# Minibinder design against a putative acetyltransferase from Vibrio caribbeanicus

Target sequence: MEIRHAERPDLPQITALFNYYIEHTNARFEEQAFSVESRKEWFNQFSNETKYQIVVACENDIVIGFACSQPYRGSKAFSETVETSIYINSDYKGRGLGKALYRHLFANIGKYKIHRALSGIALPNEASIALHEHFGFKKVGTFDEYAKKHGQYISSAWYEKTWKRD

Starting binder: SDDSEYYARAARERIRRAAERAERRGDPEGLVRVLRFLRELIALLGGGAVEIARRALEVLSRLASREVVERNAAPFRALIERP

Here is the predicted structure of the unmutated complex.
């Protein structure tokens, strides 16, 4: 099992992980699966030379999870803020992959100027909440029933990580 | 933009290797994991991914119970019956 920077050939498998969560959960709010083409612009945001990174966990040539830090919004005002996300193949849950992916991601991006990391967690999701708390995220609030997917209302808890200065 | 065939080929090669590794090890759980992943990917990758699924199911039928094989074959039935 290897954790590394994502490469272009990983994009179809990363897209498949998104689509699992789109089709089988409320962790993504899209009602239709992504095409690989539709994710290329999103993937091009990432580089191993900036605070915007994407890392994959691989086992036997299969991408079994990924974590990323992306721009929160397009405005320069948010240039020191990242939004983090993490997705694990459902067959590989319970193996500590979430901790391993986030450990690798935060080690990589910690050398860049980051003031805040934000993460939205669709509810219910106690595993994701525990993972984020483990990495020092704290709950800032809940958007109650603010999203609608297939006629169902979905809430998210929003979490914020601050960088310590020693 | 015109990279979709590149992405599809690269993903098919990686997944073929994973399936072949599980076959060599006689690992039915490894084949099931490949097949579950392929379910989400096959619409993105086209006919080459269907061939990988067909082979994996064939090998699985020799290594696992009829119930396991049928459960993992069901999502692919319409796709496998196509050229």
């Amino acid at each position: 099992m290897e954790i590394r920077h994502a490469e272009r050939p990983d994009l179809p498998q990363i897209t498949a992980l998104f689509n699992y969560y789109i089709e089988h959960t409320n962790a993504r709010f899209e009602e239709q699966a992504f095409s690989v083409e539709s994710r290329k612009e999103w993937f091009n945001q990432f580089s191993n030379e900036t605070k915007y990174q994407i890392v994959v966990a691989c086992e036997n040539d299969i991408v079994i999870g990924f974590a990323c830090s992306q721009p929160y919004r397009g405005s320069k005002a948010f240039s020191e803020t990242v939004e983090t996300s993490i997705y694990i193949n459902s067959d590989y849950k319970g193996r500590g992959l979430g901790k391993a992916l986030y450990r690798h991601l935060f080690a990589n991006i910690g050398k860049y100027k980051i003031h805040r990391a934000l993460s939205g967690i669709a509810l219910p999701n106690e595993a994701s909440i525990a993972l984020h708390e483990h990495f020092g995220f704290k709950k800032v609030g809940t958007f109650d029933e603010y999203a609608k997917k297939h006629g169902q209302y979905i809430s998210s808890a929003w979490y914020e990580k601050t960088w310590k200065r020693d | 933009s015109d990279d979709s065939e590149y992405y599809a080929r690269a993903a098919r090669e990686r997944i073929r290797r994973a399936a072949e590794r599980a076959e060599r090890r006689g690992d039915p759980e490894g084949l099931v994991r490949v097949l579950r992943f392929l379910r989400e990917l096959i619409a993105l990758l086209g006919g080459g991914a269907v061939e990988i699924a067909r082979r994996a199911l064939e090998v699985l039928s020799r290594l696992a119970s009829r119930e396991v094989v049928e459960r993992n074959a069901a999502p692919f039935r319409a796709l496998i019956e196509r050229p």

All structures and changes in binding were computed, not measured.

1. The first round combined S4V, I15L and L45I, and computed binding went up sharply. On binder helix 1, Ile15 had only grazed target Gln13 and Ile62, whereas Leu15 settled against Gln13. Binder Val4 made no lasting contact, Ile45 stayed marginal, and Arg14 lost its salt bridge to target Glu7. Leucine's shape may have fitted better, but no swap was tested alone. All three entered the current lead.

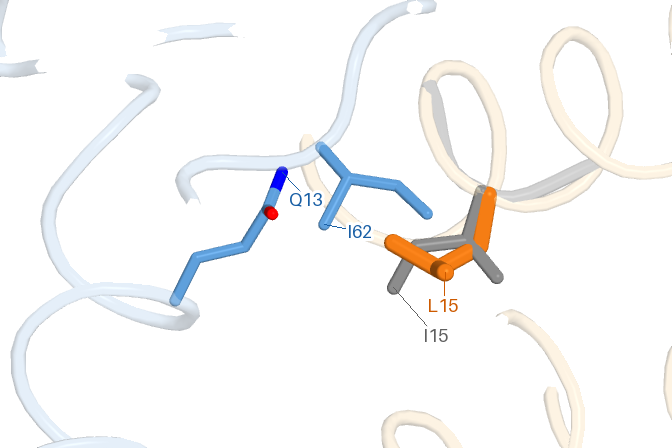
I15L beside target Gln13 and Ile62, with the old side chain gray, the new one orange and target residues blue. In every panel, a dashed line is a polar contact in that particular model; only those that persist from model to model count as bonds in the text.

2. L15F, R25Y and E40D made a far poorer predicted binder and were dropped. In the current lead, Leu15 lay against target Gln13, Arg25 brushed target Asn60, and Glu40 on helix 2 sat near the like-charged target Glu23. The variant could not be placed reliably, so crowding by the larger Phe15 was only one possible cause.

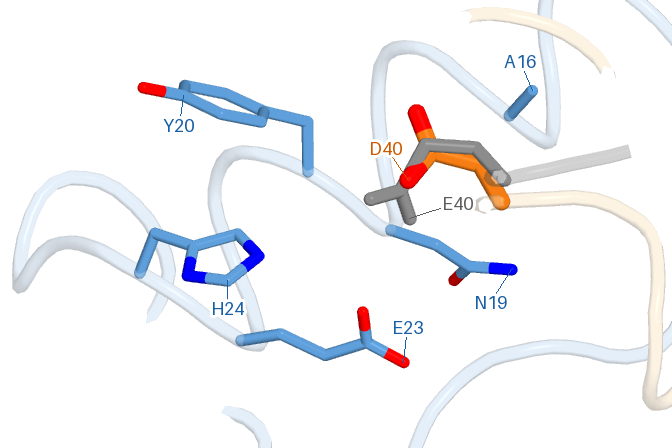
E40D laid onto the earlier pose, near target Ala16, Tyr20, Glu23 and His24.

3. With V4E, Y6E and R33I, computed binding went down steeply, and the current lead stood. Binder Tyr6 had rested on target Arg8, and binder Arg33 on target Tyr92, close to the positive Arg95. Losing that packing may have outweighed any relief from charge repulsion, although there was no dependable model of the complex to confirm it.

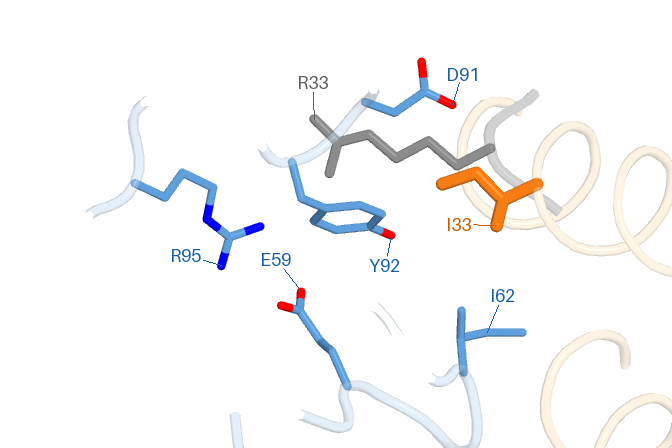
R33I among target Glu59, Ile62, Asp91, Tyr92 and Arg95.

4. The swaps Y7F, L15A and R33E gave a much poorer predicted binder and were discarded. Binder Tyr7 had hydrogen-bonded to target Arg8 while lying against Leu11, Pro12, Val36 and Lys40. The swaps removed its hydroxyl, shortened the side chain facing target Gln13 and reversed the charge at position 33. With the pose uncertain, their effects could not be separated.

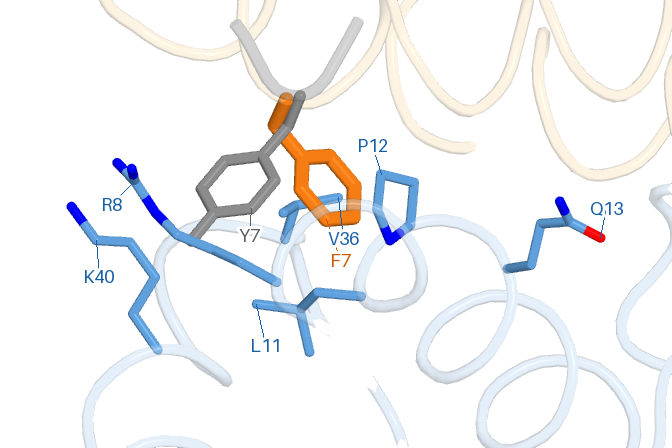
Y7F superimposed on the earlier pose, with target Arg8, Leu11, Pro12 and Val36.

5. Pairing D3M with A11E sent computed binding far down, and neither was kept. Binder Asp3 had formed salt bridges with target Arg8 and Lys40, which methionine cannot make. Binder Ala11 had sat against target Pro12, probably a poor place for a larger, charged group. No trustworthy pose emerged to test either explanation.

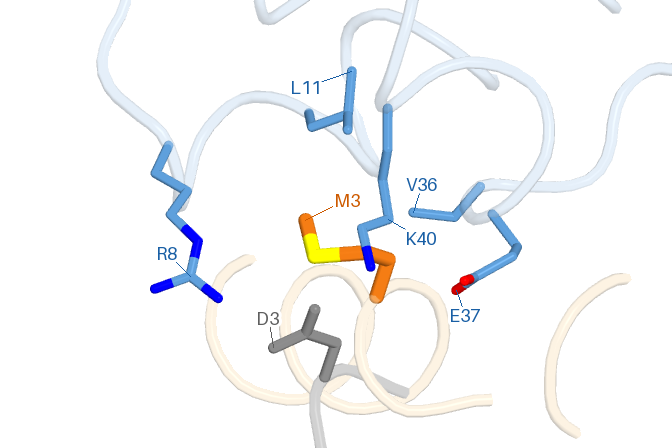
D3M laid onto the earlier pose, near target Arg8, Glu37 and Lys40.

6. D3E and Y7W produced a far better predicted binder. Binder Glu3 kept the salt bridge to target Lys40 but not the one to Arg8. Binder Trp7 gave up tyrosine's hydrogen bond and its contact with target Val36, and spread over Arg8, Pro9, Leu11, Pro12 and Lys40. Binder Ser1 and Val4 also engaged target Glu37. The broad indole plausibly suited this patch of proline rings and long side chains, though the swaps were not tested separately. Both joined the current lead.

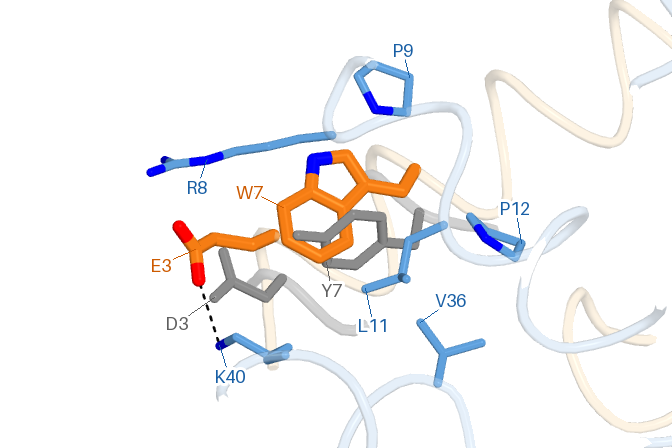
Y7W and D3E with target Arg8, Pro9, Leu11, Pro12, Val36 and Lys40.

7. Computed binding went up with A18S, F37M and E40L. Binder Ser18 still touched target Ile62 and added a hydrogen bond to the Asn60 backbone. Binder Met37 retained phenylalanine's contacts with target Gln13, Leu17 and Ile62, but not Ala16. Binder Leu40 stayed on target Tyr20, shedding both a hydrogen bond to His24 and the like-charge pairing with Glu23. The new hydrogen bond or the reduced repulsion could have contributed, and all three swaps were carried forward.

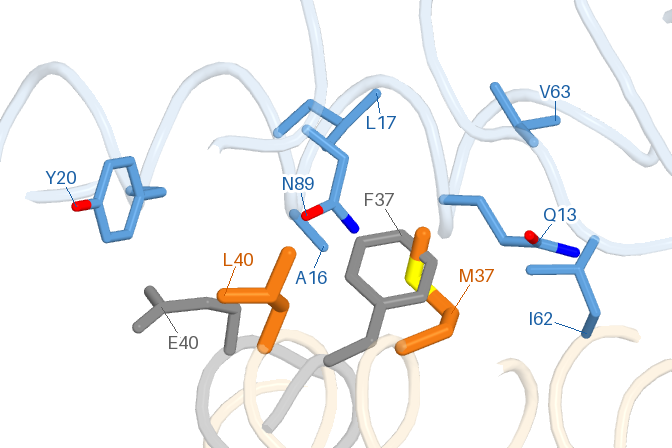
F37M and E40L beside target Gln13, Ala16, Leu17, Tyr20 and Ile62.

8. A8I, A10E and V34A yielded a far poorer predicted binder and were set aside. Binder Ile8 gained contacts with target Pro12 and Val36, while binder Glu10 only skimmed target Pro9. Binder Ala34 scarcely reached target Ile62, against which valine had nestled. Weaker packing there was a plausible cost, but Ile8 may also have disturbed its neighbour Trp7, which lost touch with target Val36.

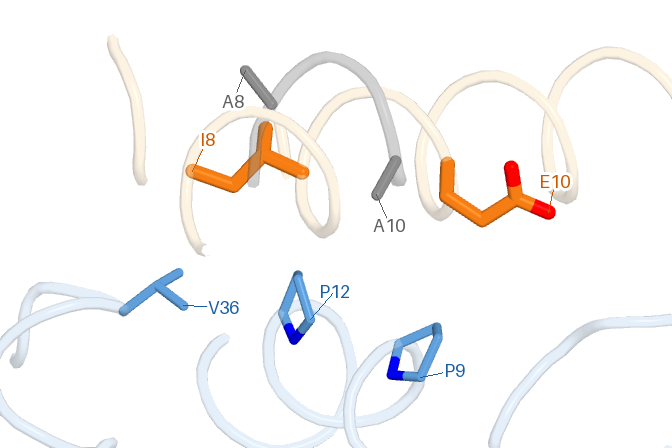
A8I and A10E near target Pro9, Pro12 and Val36.

9. After E3Y, R17L and S18D, computed binding went down heavily, leaving the current lead in place. The swaps removed the binder charges that had paired with target Lys40 and Asp61. They also put an acid where binder Ser18 had bonded to the target Asn60 backbone, next to the acidic Asp61. Poorer charge matching seemed likely, although the variant had no reliable pose.

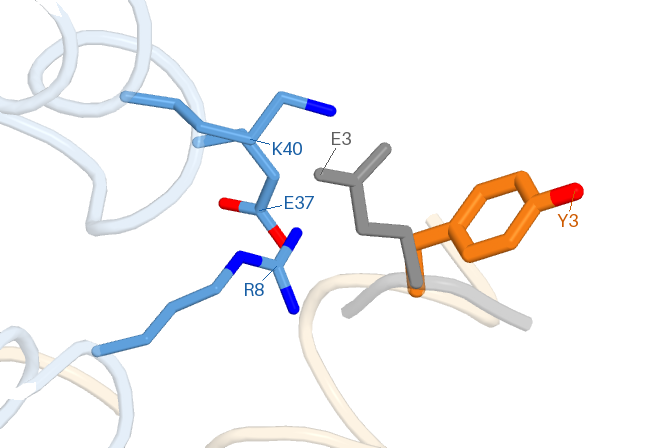
E3Y overlaid on the earlier pose, with target Arg8, Glu37 and Lys40.

10. A10E and A74R left computed binding about the same and were not adopted. Binder Glu10 leaned on target Pro9, which alanine had not steadily reached, while Arg74 on binder helix 4 made no lasting contact. Binder Arg14 lost its salt bridge to target Glu7. The result suggested that A10E was not the main problem in round 8.

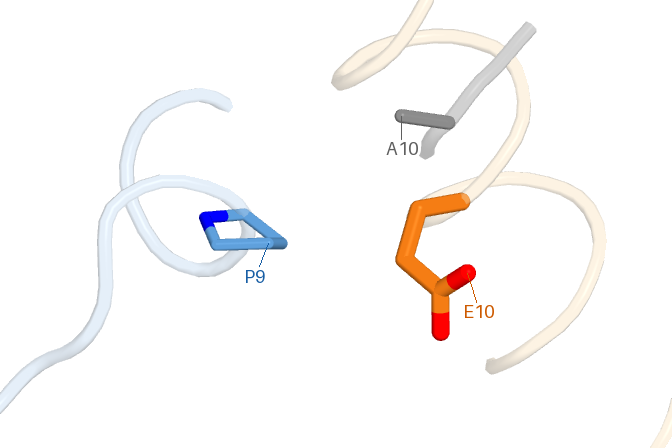
A10E next to target Pro9.

11. R36V, M37T and L41F, all on helix 2, made a much poorer predicted binder and were rejected. Binder Val36 lost arginine's salt bridge to target Asp91 and its contact with Tyr92. Binder Thr37 reached target Ile62 but no longer Gln13 or Leu17, and binder Phe41 lacked leucine's contact with target Pro12. These combined losses along the helix probably accounted for the decline.

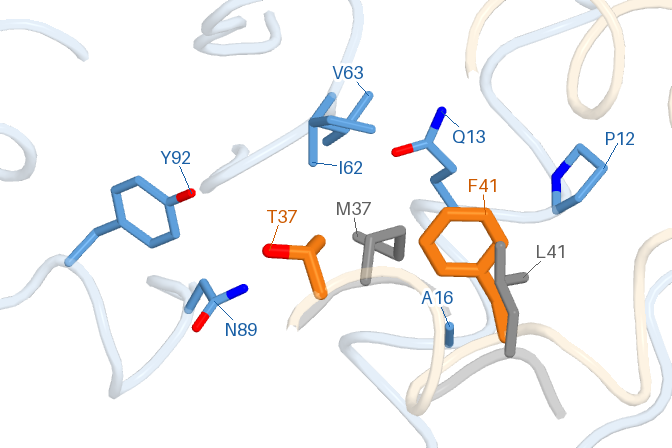
M37T and L41F among target Pro12, Gln13, Ala16 and Ile62.

12. With W7L, R33F and M37S, computed binding was essentially unchanged, and the current lead was retained. Binder Leu7 touched only target Arg8 and Pro12, and binder Ser37 hardly met the target. Binder Phe33 lost arginine's salt bridge to target Glu59 but still covered Glu59, Ile62 and Ile64, and added Tyr92. That aromatic packing, along with a new salt bridge from binder Glu3 to target Arg8, may have offset the smaller side chains.

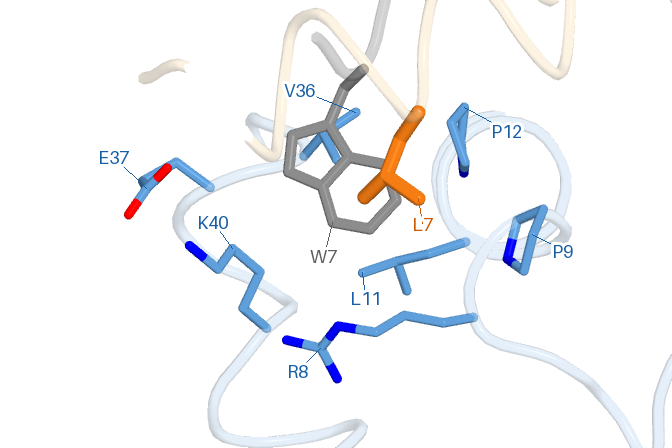
W7L with target Arg8, Leu11, Pro12, Val36 and Glu37.

13. Computed binding went down with G30A, I42L and A49F, so none was kept. Binder Ala30 just grazed target Asn60, and binder positions 42 and 49 had no stable target contact before or after. Binder Arg33 gained contact with target Tyr92 as binder Arg36 lost it, and came near the like-charged target Arg95. The contacts did not clearly explain the result.

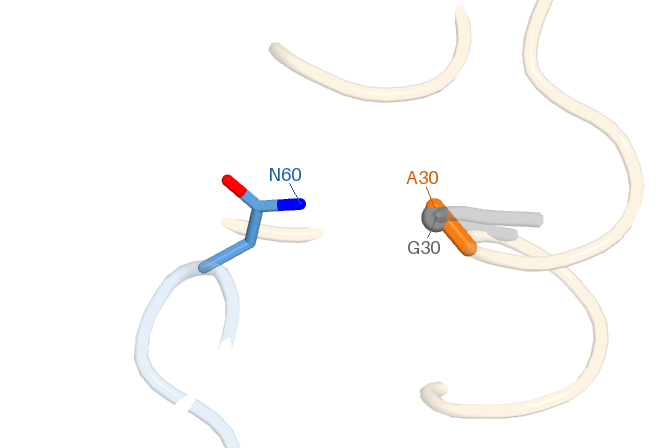
G30A next to target Asn60.

14. E3S, R14K and L41F resulted in a far poorer predicted binder and were abandoned. Binder Glu3 had paired with target Lys40, and binder Arg14 with target Glu7 and Asp10. Serine carries no charge, and lysine may span neighbouring acids less well than arginine. L41F had also featured in the decline of round 11, but without a credible pose no single swap could be blamed.

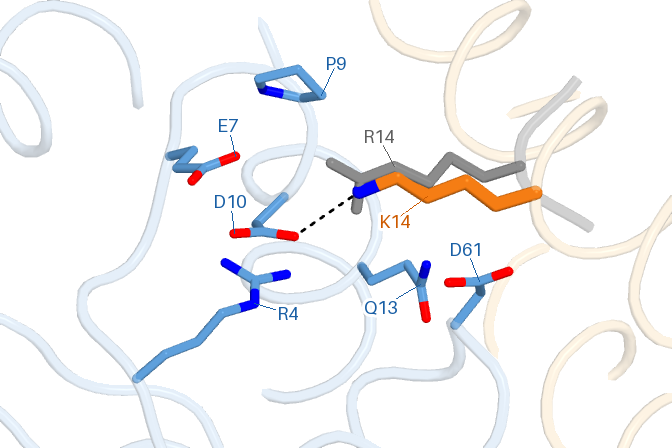
R14K near target Arg4, Glu7, Pro9, Asp10 and Asp61.

15. V32I and V34A took computed binding down sharply, and the current lead stayed. Binder position 32 made no persistent target contact with either side chain, while Ala34 again pulled back from target Ile62. Binder Trp7 also lost target Leu11 and Val36. Together with round 8, this pointed to a need for valine's bulk at position 34, although V34A was never tried alone.

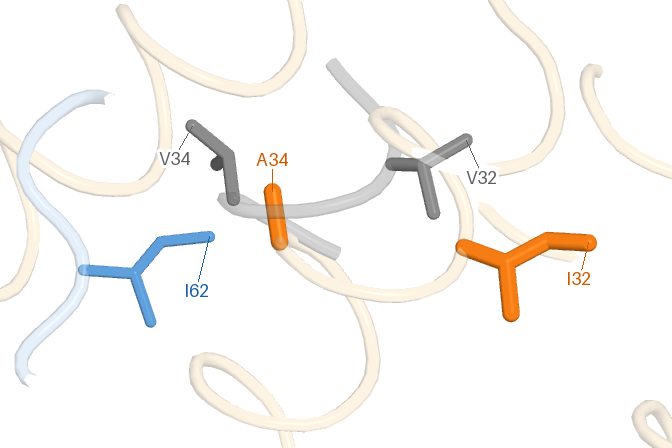
V34A and V32I with target Ile62.

16. R21L, R33K and M37K gave a much poorer predicted binder and were not carried forward. Binder Arg21 and Arg33 had formed salt bridges with target Asp61 and Glu59, respectively, and binder Met37 had lain against target Leu17 and Ile62. Removing the charge at 21 or adding one beside those nonpolar residues could have been costly, but the pose was too uncertain to tell.

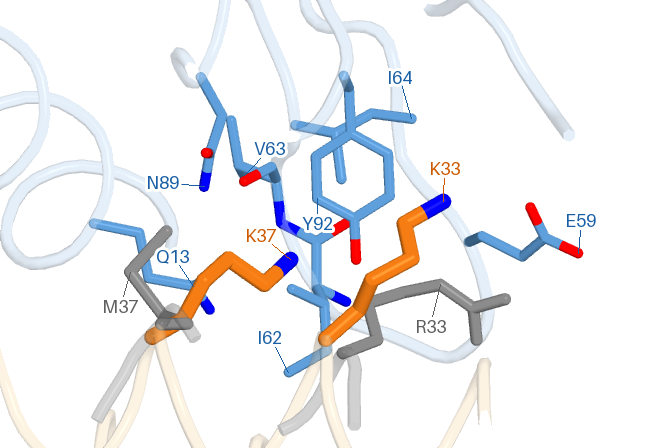
M37K and R33K laid onto the earlier pose, near target Gln13, Glu59, Ile62 and Ile64.

The best design overall came from round 7 and was a far better predicted binder than the start, with a confidently modelled interface. It carried D3E, S4V, Y7W, I15L, A18S, F37M, E40L and L45I.

Final binder: SDEVEYWARAARERLRRSAERAERRGDPEGLVRVLRMLRLLIALIGGGAVEIARRALEVLSRLASREVVERNAAPFRALIERP

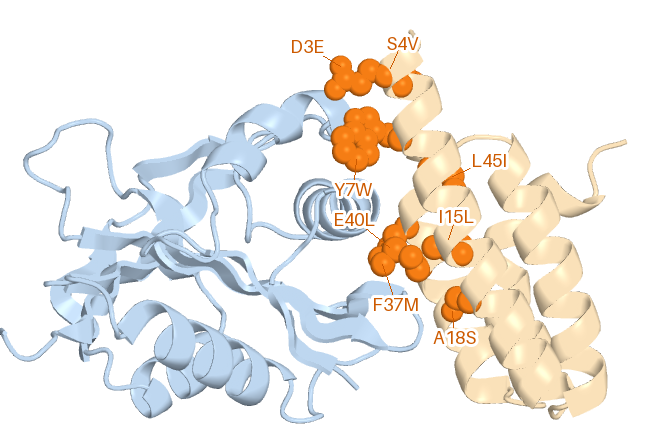
The whole final complex, with the target pale blue, the binder pale orange and side chains that differ from the start as orange spheres.

The predictions favored an interface carried by binder helices 1 and 2, with each preference inferred from grouped swaps. Helix 1 did best with an acid at 3 facing target Lys40, tryptophan at 7 over target Arg8, Leu11 and Pro12, and a small residue at 11. Leucine at 15 and serine at 18 met target Ile62, the serine also bonding to the Asn60 backbone. Arginines at 14, 17 and 21 matched the target's acidic Glu7, Asp10 and Asp61.

On helix 2, the predictions favored nonpolar side chains: valine at 34 and methionine at 37 around target Ile62, leucine at 40 on target Tyr20, and leucines at 41 and 44 by target Ala16. Arginines at 33 and 36 paired with target Glu59 and Asp91. Smaller residues at 7 and 37 were tolerated alongside phenylalanine at 33, without gain. The predictions argued against combinations that removed the charges at 3, 17, 21 or 36, introduced charge at 11, 18 or 37, shrank Val34, or put phenylalanine at 15 or 41.